# Residue replacements in a minibinder designed against a *Deinococcus* CHRD domain-containing protein

The target was a CHRD domain-containing protein from *Deinococcus*, possibly a single domain of it.

Target sequence: MMRAALLLGWFGLGWAGGAHAADWSVGAQVAGGNAVSGSGAAVAEGGVQVAVTGTLLGTAGAVRGTLELNAATPAAFSRALVRVDATYLRPSGNWYYGVGVGSGVSLDVWTSNSGLPDALLSPVALANAHALVGWRGPGVNVEGIVRAGPTSLIGLRVLVPLR

Starting binder sequence: NDAAKFFSSKPPESKDDDDDDEDAAAAAARSQAKGLKIISLMIDYIFDLIELKKSTNPDSPESREKAKKEHPKLYTDLIKKIAAV

Here is the predicted structure of the unmutated complex.
Amino acid sequence: MMRAALLLGWFGLGWAGGAHAADWSVGAQVAGGNAVSGSGAAVAEGGVQVAVTGTLLGTAGAVRGTLELNAATPAAFSRALVRVDATYLRPSGNWYYGVGVGSGVSLDVWTSNSGLPDALLSPVALANAHALVGWRGPGVNVEGIVRAGPTSLIGLRVLVPLR
Amino acid sequence: NDAAKFFSSKPPESKDDDDDDEDAAAAAARSQAKGLKIISLMIDYIFDLIELKKSTNPDSPESREKAKKEHPKLYTDLIKKIAAV
Repeated sequence: MMRAALLLGWFGLGWAGGAHAADWSVGAQVAGGNAVSGSGAAVAEGGVQVAVTGTLLGTAGAVRGTLELNAATPAAFSRALVRVDATYLRPSGNWYYGVGVGSGVSLDVWTSNSGLPDALLSPVALANAHALVGWRGPGVNVEGIVRAGPTSLIGLRVLVPLR
Repeated sequence: NDAAKFFSSKPPESKDDDDDDEDAAAAAARSQAKGLKIISLMIDYIFDLIELKKSTNPDSPESREKAKKEHPKLYTDLIKKIAAV
């Protein structure tokens, strides 16, 4: 599972890294929302991400792959969340917008009342379609993102190019 | 090809000569190396969490409290390593 994600990451980054105009960035994000299933429990996330963006010849847009690691502070969550997104982006002046899909897994960091804690694999629970709007500034991009799925989230992301 | 210009890591304007071509290739290689390093650091953190979880006795309050104190250290170390890249 973790090894499969690593292998997919190596293949994806190798392919994207071989393309011209690939752009790498690192950033941080916070997001909040609720679980759509059952109780509607509140969800809060914060973390870091790395992204690679490349263009497709013959199109006006770009495709971004994102690996996101969110860690929750302890009170509501004892989890780390790993997301992988694929997002299609279009520029418009100094702004850009995109739509995409993603999924991931969650890892319980400490489980209080069971044996060896399970790595909770929940690709269906983290599956999402998302839309974002971003603004390109000098040396920084700021993005608002909404994710729809079994958990609905609104987030704010800041990305800085790796130079 | 507006997307290429918008999402490129290259400077928006550069002189066209052989030195610019080599500088652009070197810059792209450096960015890729940094991105791959950050990914490896994130993966190392995930494995460290798995090991912390495996080493924790869930039936012992003392063991759980030790793990709760260790997790922020692992996360902080990850952030410091990423910032150093």

All structures were computed models, and all binding outcomes were predictions drawn from them rather than measurements.

## Trial 1

Replacing binder proline 72 with lysine was computed to be favorable, and the variant became the current lead. Pro72, in helix 3, had no stable target contact, whereas the lysine packed against target Phe77. Its long aliphatic stem probably suited the aromatic ring, and removing proline may also have steadied the helix.

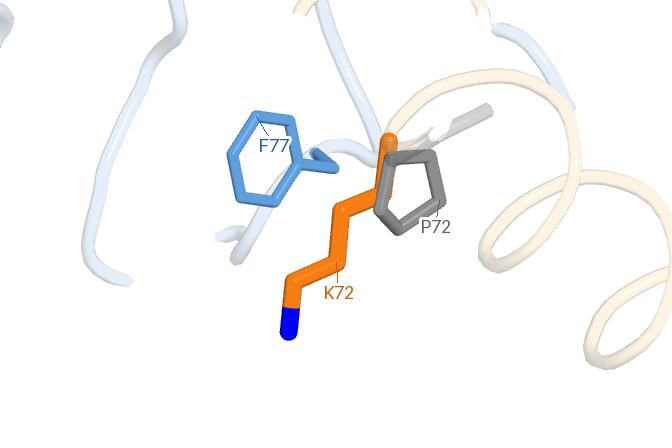
Proline 72 to lysine beside target Phe77, with the old side chain gray, the new one orange and target residues blue. Here and below, any dashes link polar atoms that lie close in one sampled model; the discussion ignores those that don't recur across predictions.

## Trial 2

Changing leucine 36 to glutamine in helix 2 left the score essentially level, and the current lead stood. Leucine had rested on target Trp24, which glutamine only grazed, so this hydrophobic contact appeared dispensable.

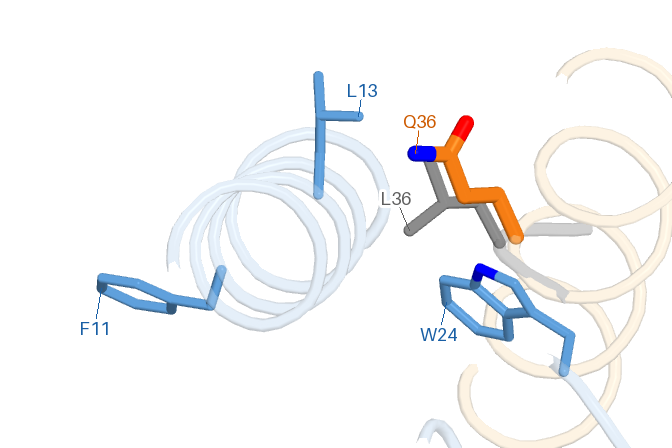
Leucine 36 to glutamine, with target Phe11, Leu13 and Trp24.

## Trial 3

Together, glycine 35 to isoleucine, proline 58 to serine and isoleucine 82 to leucine were far inferior by the score. Ile35, in helix 2, packed on target Trp24, but binder Arg30 and Ser31 lost their hydrogen bonds to the backbone of target Arg163 and Leu162. Loop position 58 and helix 3 position 82 remained marginal contacts. Added bulk at 35 may have displaced its neighbors, although no replacement was tested alone.

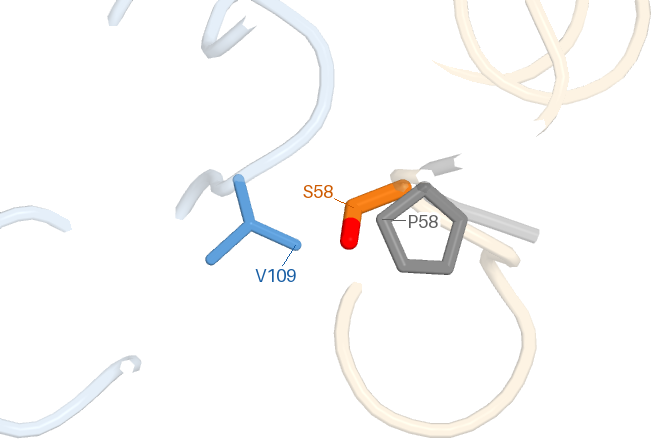
Proline 58 to serine near target Val109, with the old binder superposed on the new pose.

## Trial 4

Arginine 30 to methionine, glutamine 32 to tyrosine and arginine 64 to alanine were jointly computed to be strongly unfavorable. In helix 2, Met30 could not reproduce arginine's hydrogen bond to the target Arg163 backbone, while Tyr32 retained target Trp24 and exchanged Trp15 for Phe11. Ala64, in helix 3, still met target Trp110. The missing hydrogen bond was one possible cause.

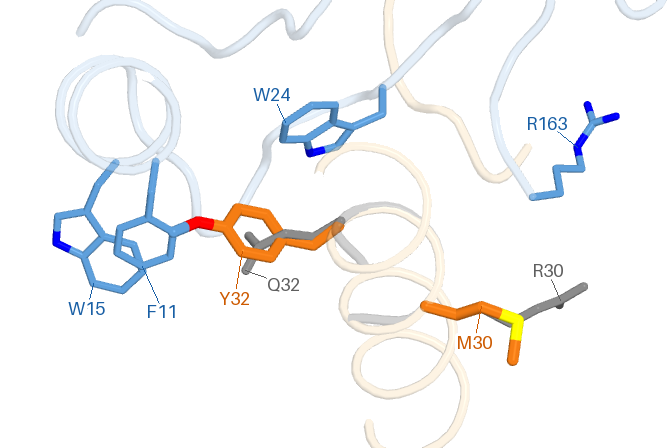
Glutamine 32 to tyrosine and arginine 30 to methionine, with target Phe11, Trp15, Trp24 and Arg163.

## Trial 5

Serine 9 to tyrosine, in helix 1, was computed to be neutral and was not retained. A backbone hydrogen bond to target Asp23 gave way to one with Ala21, against which the tyrosine also packed, apparently an even exchange.

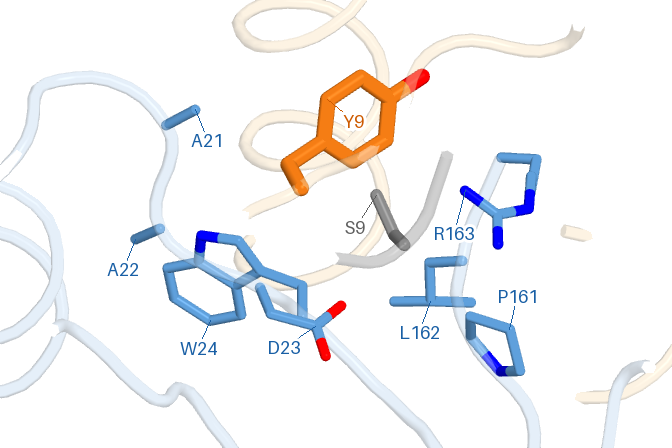
Serine 9 to tyrosine, with target residues including Ala21, Asp23 and Trp24.

## Trial 6

With methionine 42 changed to proline, the design was far inferior by the score. Methionine had reached from helix 2 onto target Val48, Gln49, Val50, Leu67 and Leu69, a largely hydrophobic strand surface. The variant could not be placed reliably on the target. Proline probably both removed this packing and distorted the helix, since it lacks a backbone amide hydrogen.

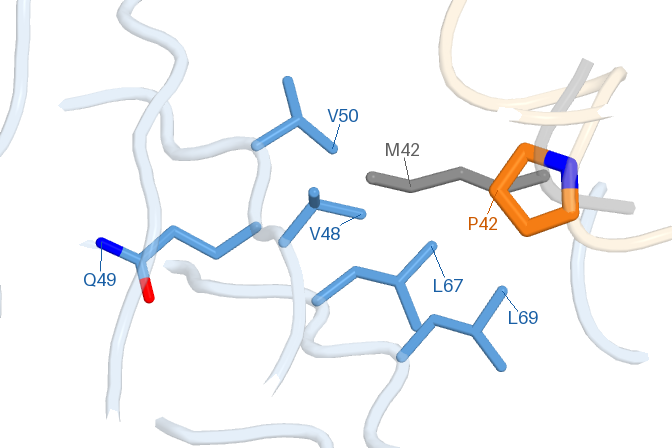
Methionine 42 to proline, with target Val48, Gln49, Val50, Leu67 and Leu69.

## Trial 7

Replacement of lysine 34 with leucine, in helix 2, was computed to be highly unfavorable. Lysine had packed against target Arg163 and hydrogen-bonded to its backbone; leucine lay against Leu162 instead. Binder Ile43 and Phe47 also lost contacts near the target's N-terminus. Hydrophobic packing apparently could not substitute for lysine's long, positively charged hydrogen-bond donor.

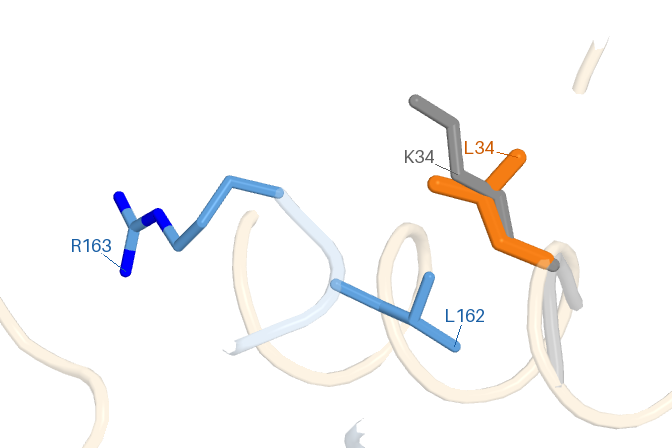
Lysine 34 to leucine, with target Leu162 and Arg163.

## Trial 8

The score hardly moved when alanine 3 was changed to leucine, so the current lead was kept. The larger helix 1 side chain added target Thr55 and Ala60 to its existing partners, Gly61 and Pro91, while binder Ser9 lost its hydrogen bond. Wider packing here brought no net predicted gain.

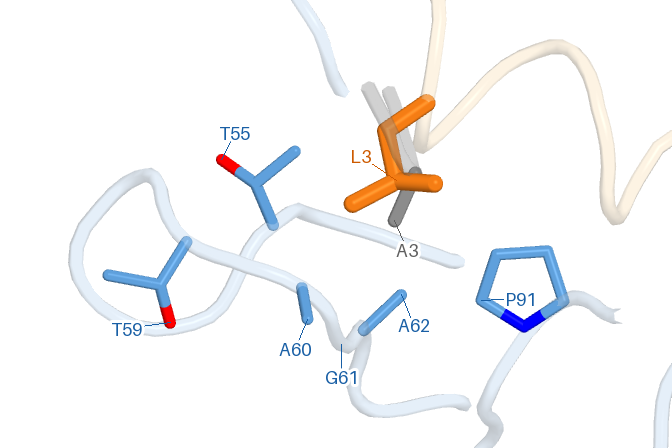
Alanine 3 to leucine, with target residues including Thr55, Ala60, Gly61 and Pro91.

## Trial 9

A variant combining lysine 34 to glutamate, aspartate 44 to tyrosine and arginine 64 to leucine was markedly inferior by the score. Glu34 lost the hydrogen bond to the target Arg163 backbone, and Tyr44, also in helix 2, gave up a salt bridge to target Arg3. Leu64 stayed on target Trp110. The result agreed with a need for lysine at 34, although the lost salt bridge could also have contributed.

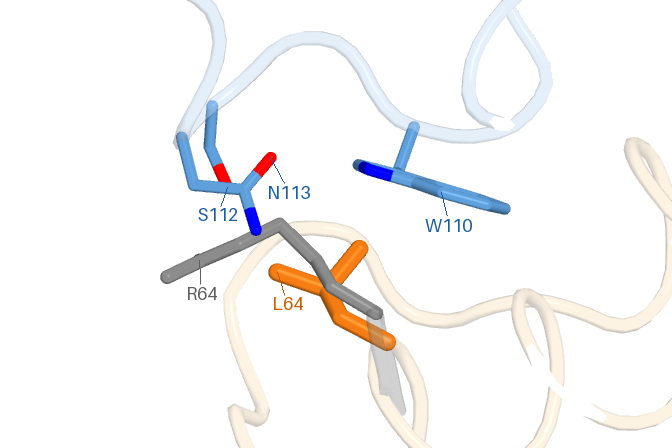
Arginine 64 to leucine, with target Trp110, Ser112 and Asn113.

## Trial 10

Glycine 35 to tyrosine, lysine 53 to tyrosine and tyrosine 75 to lysine were collectively computed to be very unfavorable. No dependable binding pose emerged. Previously, Gly35 had lain near target Trp24, Val50 and Leu162; Lys53, in helix 2, had packed on target Leu107 and hydrogen-bonded to the Asp108 backbone; and Tyr75, in helix 3, had met target Phe77. Crowding at 35 or the loss of these interactions could have been responsible.

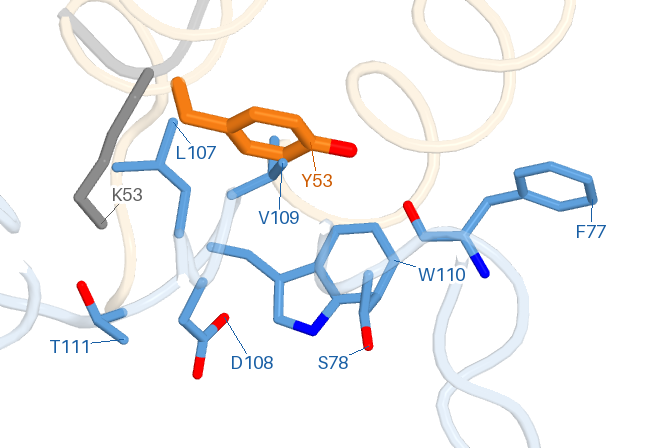
Lysine 53 to tyrosine near target Leu107 and Asp108, with the variant superposed on the earlier design's pose.

## Trial 11

Phenylalanine 7 to tryptophan, proline 12 to aspartate and isoleucine 38 to leucine together scored on a par with the current lead and were not adopted. Trp7 broadened helix 1 packing to target Thr55, Arg90 and Pro91 and hydrogen-bonded to the Ala60 backbone. Loop position 12 remained without a stable partner. In helix 2, Leu38 preserved contacts with target Val26, Val50 and Leu162, suggesting that either aliphatic isomer fitted.

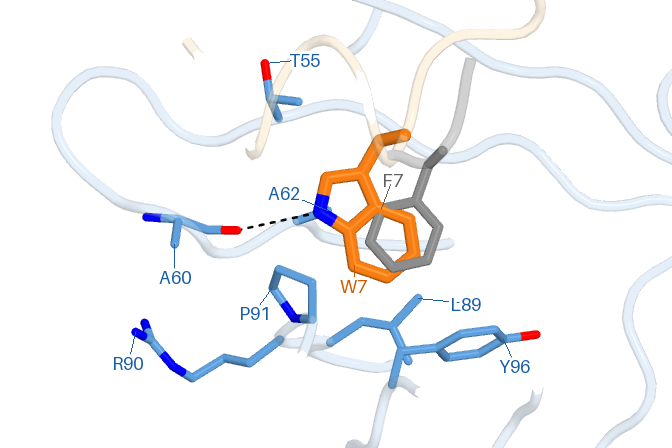
Phenylalanine 7 to tryptophan, with target residues including Ala60, Leu89, Pro91 and Tyr96.

## Trial 12

The combination of proline 12 to tryptophan, lysine 53 to serine and arginine 64 to phenylalanine was greatly inferior by the score. The binder adopted a different pose. Ser53 left target Leu107 and Asp108 for Ala72 and Arg79, Phe64 left target Trp110 for a patch including Val43 and Pro74, and Trp12 found target Pro138 and Gly139. Losing the Lys53 anchor or adding aromatic surface may have encouraged the move.

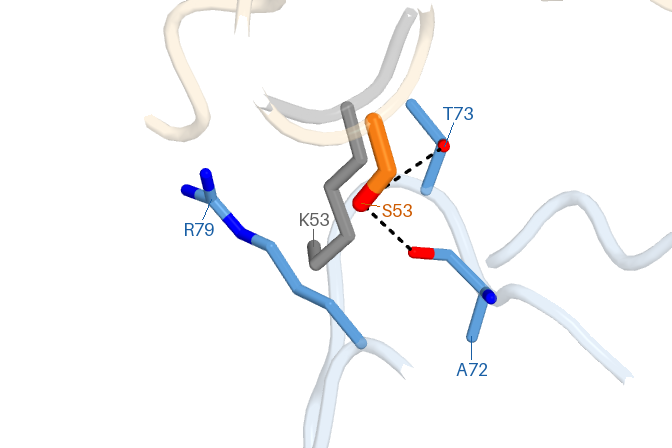
Lysine 53 to serine, with target Ala72, Thr73 and Arg79 and the old binder superposed on the new pose.

## Trial 13

Lysine 5 to leucine made no appreciable difference to the score and was set aside. Lysine had only brushed target Arg136; Leu5 formed a backbone hydrogen bond to it and packed on target Pro91. Binder Phe6 lost its own bond to Arg136, so helix 1 seemed merely to redistribute its contacts.

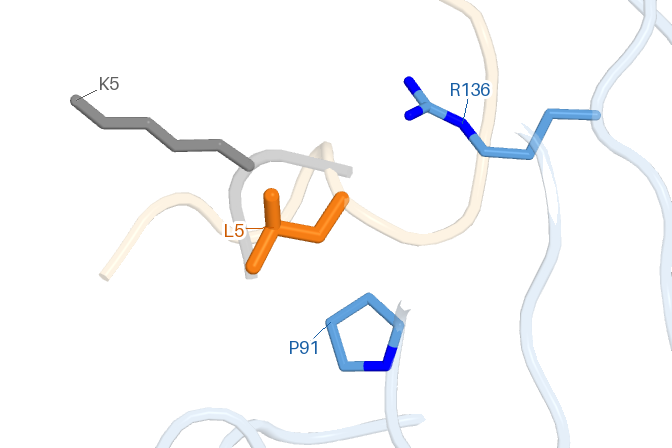
Lysine 5 to leucine, with target Pro91 and Arg136 and the old binder superposed on the new pose.

## Trial 14

Serine 31 to isoleucine, lysine 68 to valine and tyrosine 75 to phenylalanine were together superior by the score, and all entered the current lead. Ile31, in helix 2, traded a hydrogen bond to the target Leu162 backbone for packing on Trp24, Leu162 and Arg163. In helix 3, Val68 kept target Trp110 and exchanged Ala76 for Phe77 and Ser78, while Phe75 added target Ala71 to Phe77. Greater hydrophobicity plausibly suited these aromatic and aliphatic surfaces, but individual contributions were unresolved.

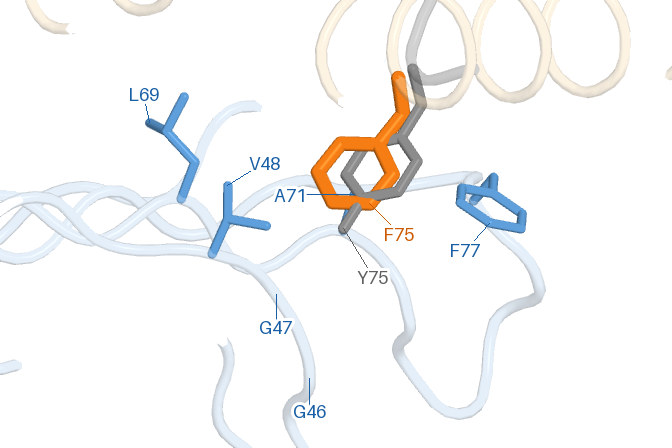
Tyrosine 75 to phenylalanine, with target residues including Val48, Leu69, Ala71 and Phe77.

## Trial 15

Exchanging arginine 64 for tyrosine was computed to be about neutral, leaving the current lead in place. Both side chains packed on target Trp110, as alanine and leucine had, suggesting that this contact required no particular chemistry.

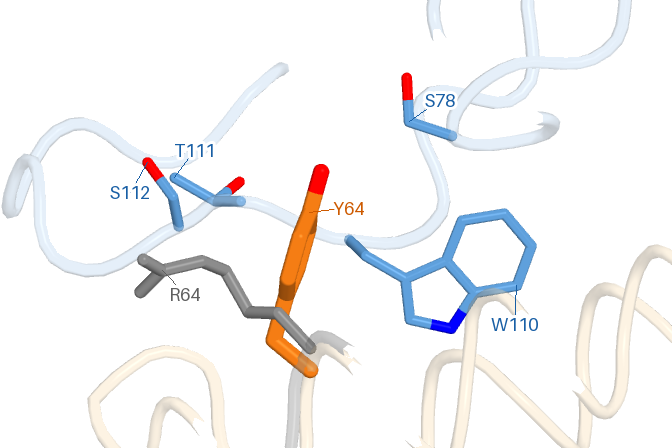
Arginine 64 to tyrosine, with target Ser78, Trp110, Thr111 and Ser112.

## Trial 16

Proline 11 to asparagine, aspartate 18 to glutamate and isoleucine 39 to leucine were computed to be favorable as a set, which became the current lead. Loop position 11 and helix 2 position 18 had no stable target contact before or after. Leu39, in helix 2, gave up packing on target Trp24 and only skimmed Val50 and Leu67, while binder Ala67 gained target Val109. The contacts did not explain the improvement, though glutamate and leucine generally favor helices more than the residues they replaced.

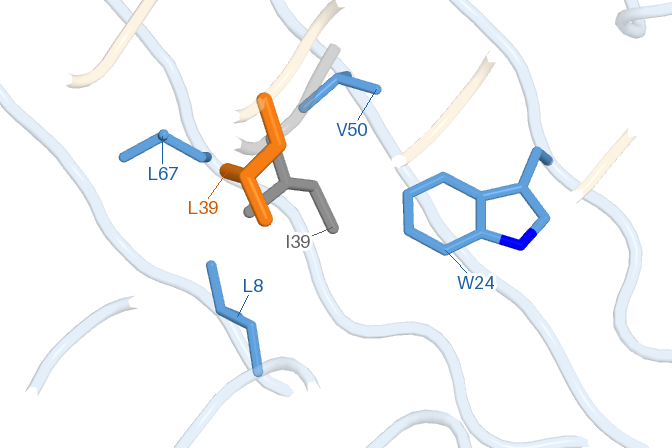
Isoleucine 39 to leucine, with target Leu8, Trp24, Val50 and Leu67.

## Trial 17

Introduced together, alanine 3 to tyrosine, lysine 10 to tyrosine and leucine 41 to isoleucine were inferior by the score and were discarded. Tyr3 gained packing on target Ala60 and Pro91; positions 10 (helix 1) and 41 (helix 2) still lacked stable partners. Elsewhere, binder Leu78 gained target Val48 and Leu69, but binder Lys53, Ala67 and Phe75 lost target Thr111, Val109 and Val48, respectively. These shifts may have outweighed the new packing.

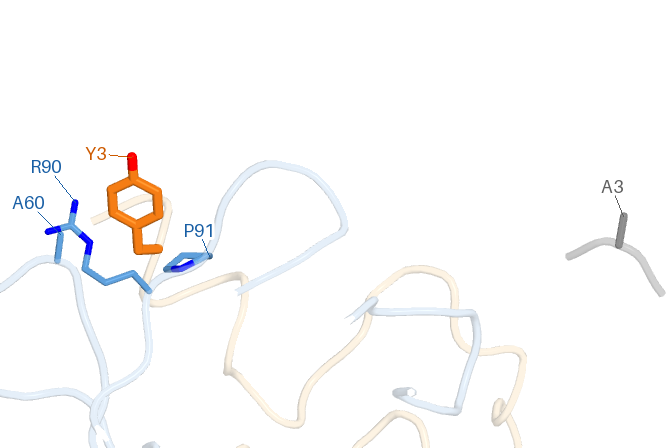
Alanine 3 to tyrosine, with target Ala60, Arg90 and Pro91 and the old binder superposed on the new pose.

## Final design and target preferences

The best design, from trial 16, carried Asn11, Glu18, Ile31, Leu39, Val68, Lys72 and Phe75. It was far superior to the start by the score, and its interface was predicted with confidence.

Final binder sequence: NDAAKFFSSKNPESKDDEDDDEDAAAAAARIQAKGLKILSLMIDYIFDLIELKKSTNPDSPESREKAVKEHKKLFTDLIKKIAAV

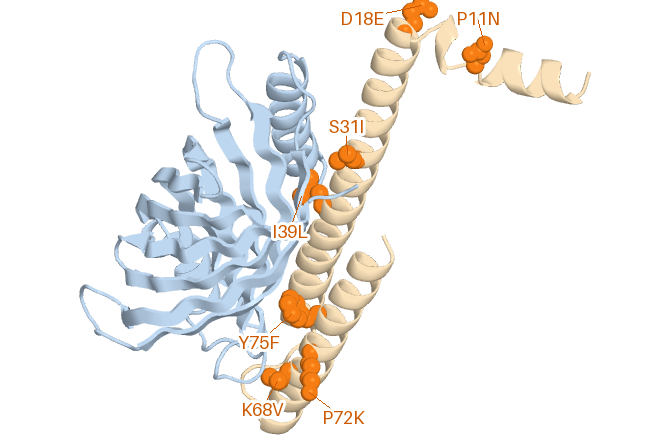
The final complex, with the target pale blue, the binder pale orange and side chains differing from the start as orange spheres.

The predictions favored an interface carried by helices 2 and 3. Nonpolar binder residues Ile31, Ile38, Met42 and Ile46 covered a target surface formed by Trp24, Val26, Val50, Leu67, Leu69, Val82 and Leu162. Binder Val68, His71, Phe75 and the long Lys72 side chain surrounded target Phe77, with Val68 also reaching Trp110. Long hydrogen-bond donors flanked this packing: binder Lys34 at the target Arg163 backbone and, on less direct evidence, Lys53 at target Asp108 and Thr111.

The models argued against proline at binder position 42 and against giving up Lys34. Enlarging Gly35 or replacing Arg30 or Lys53 also appeared risky, although each was tested only in combination. Positions 36 and 64 tolerated glutamine and tyrosine, respectively, and extra packing from helix 1 offered no predicted advantage.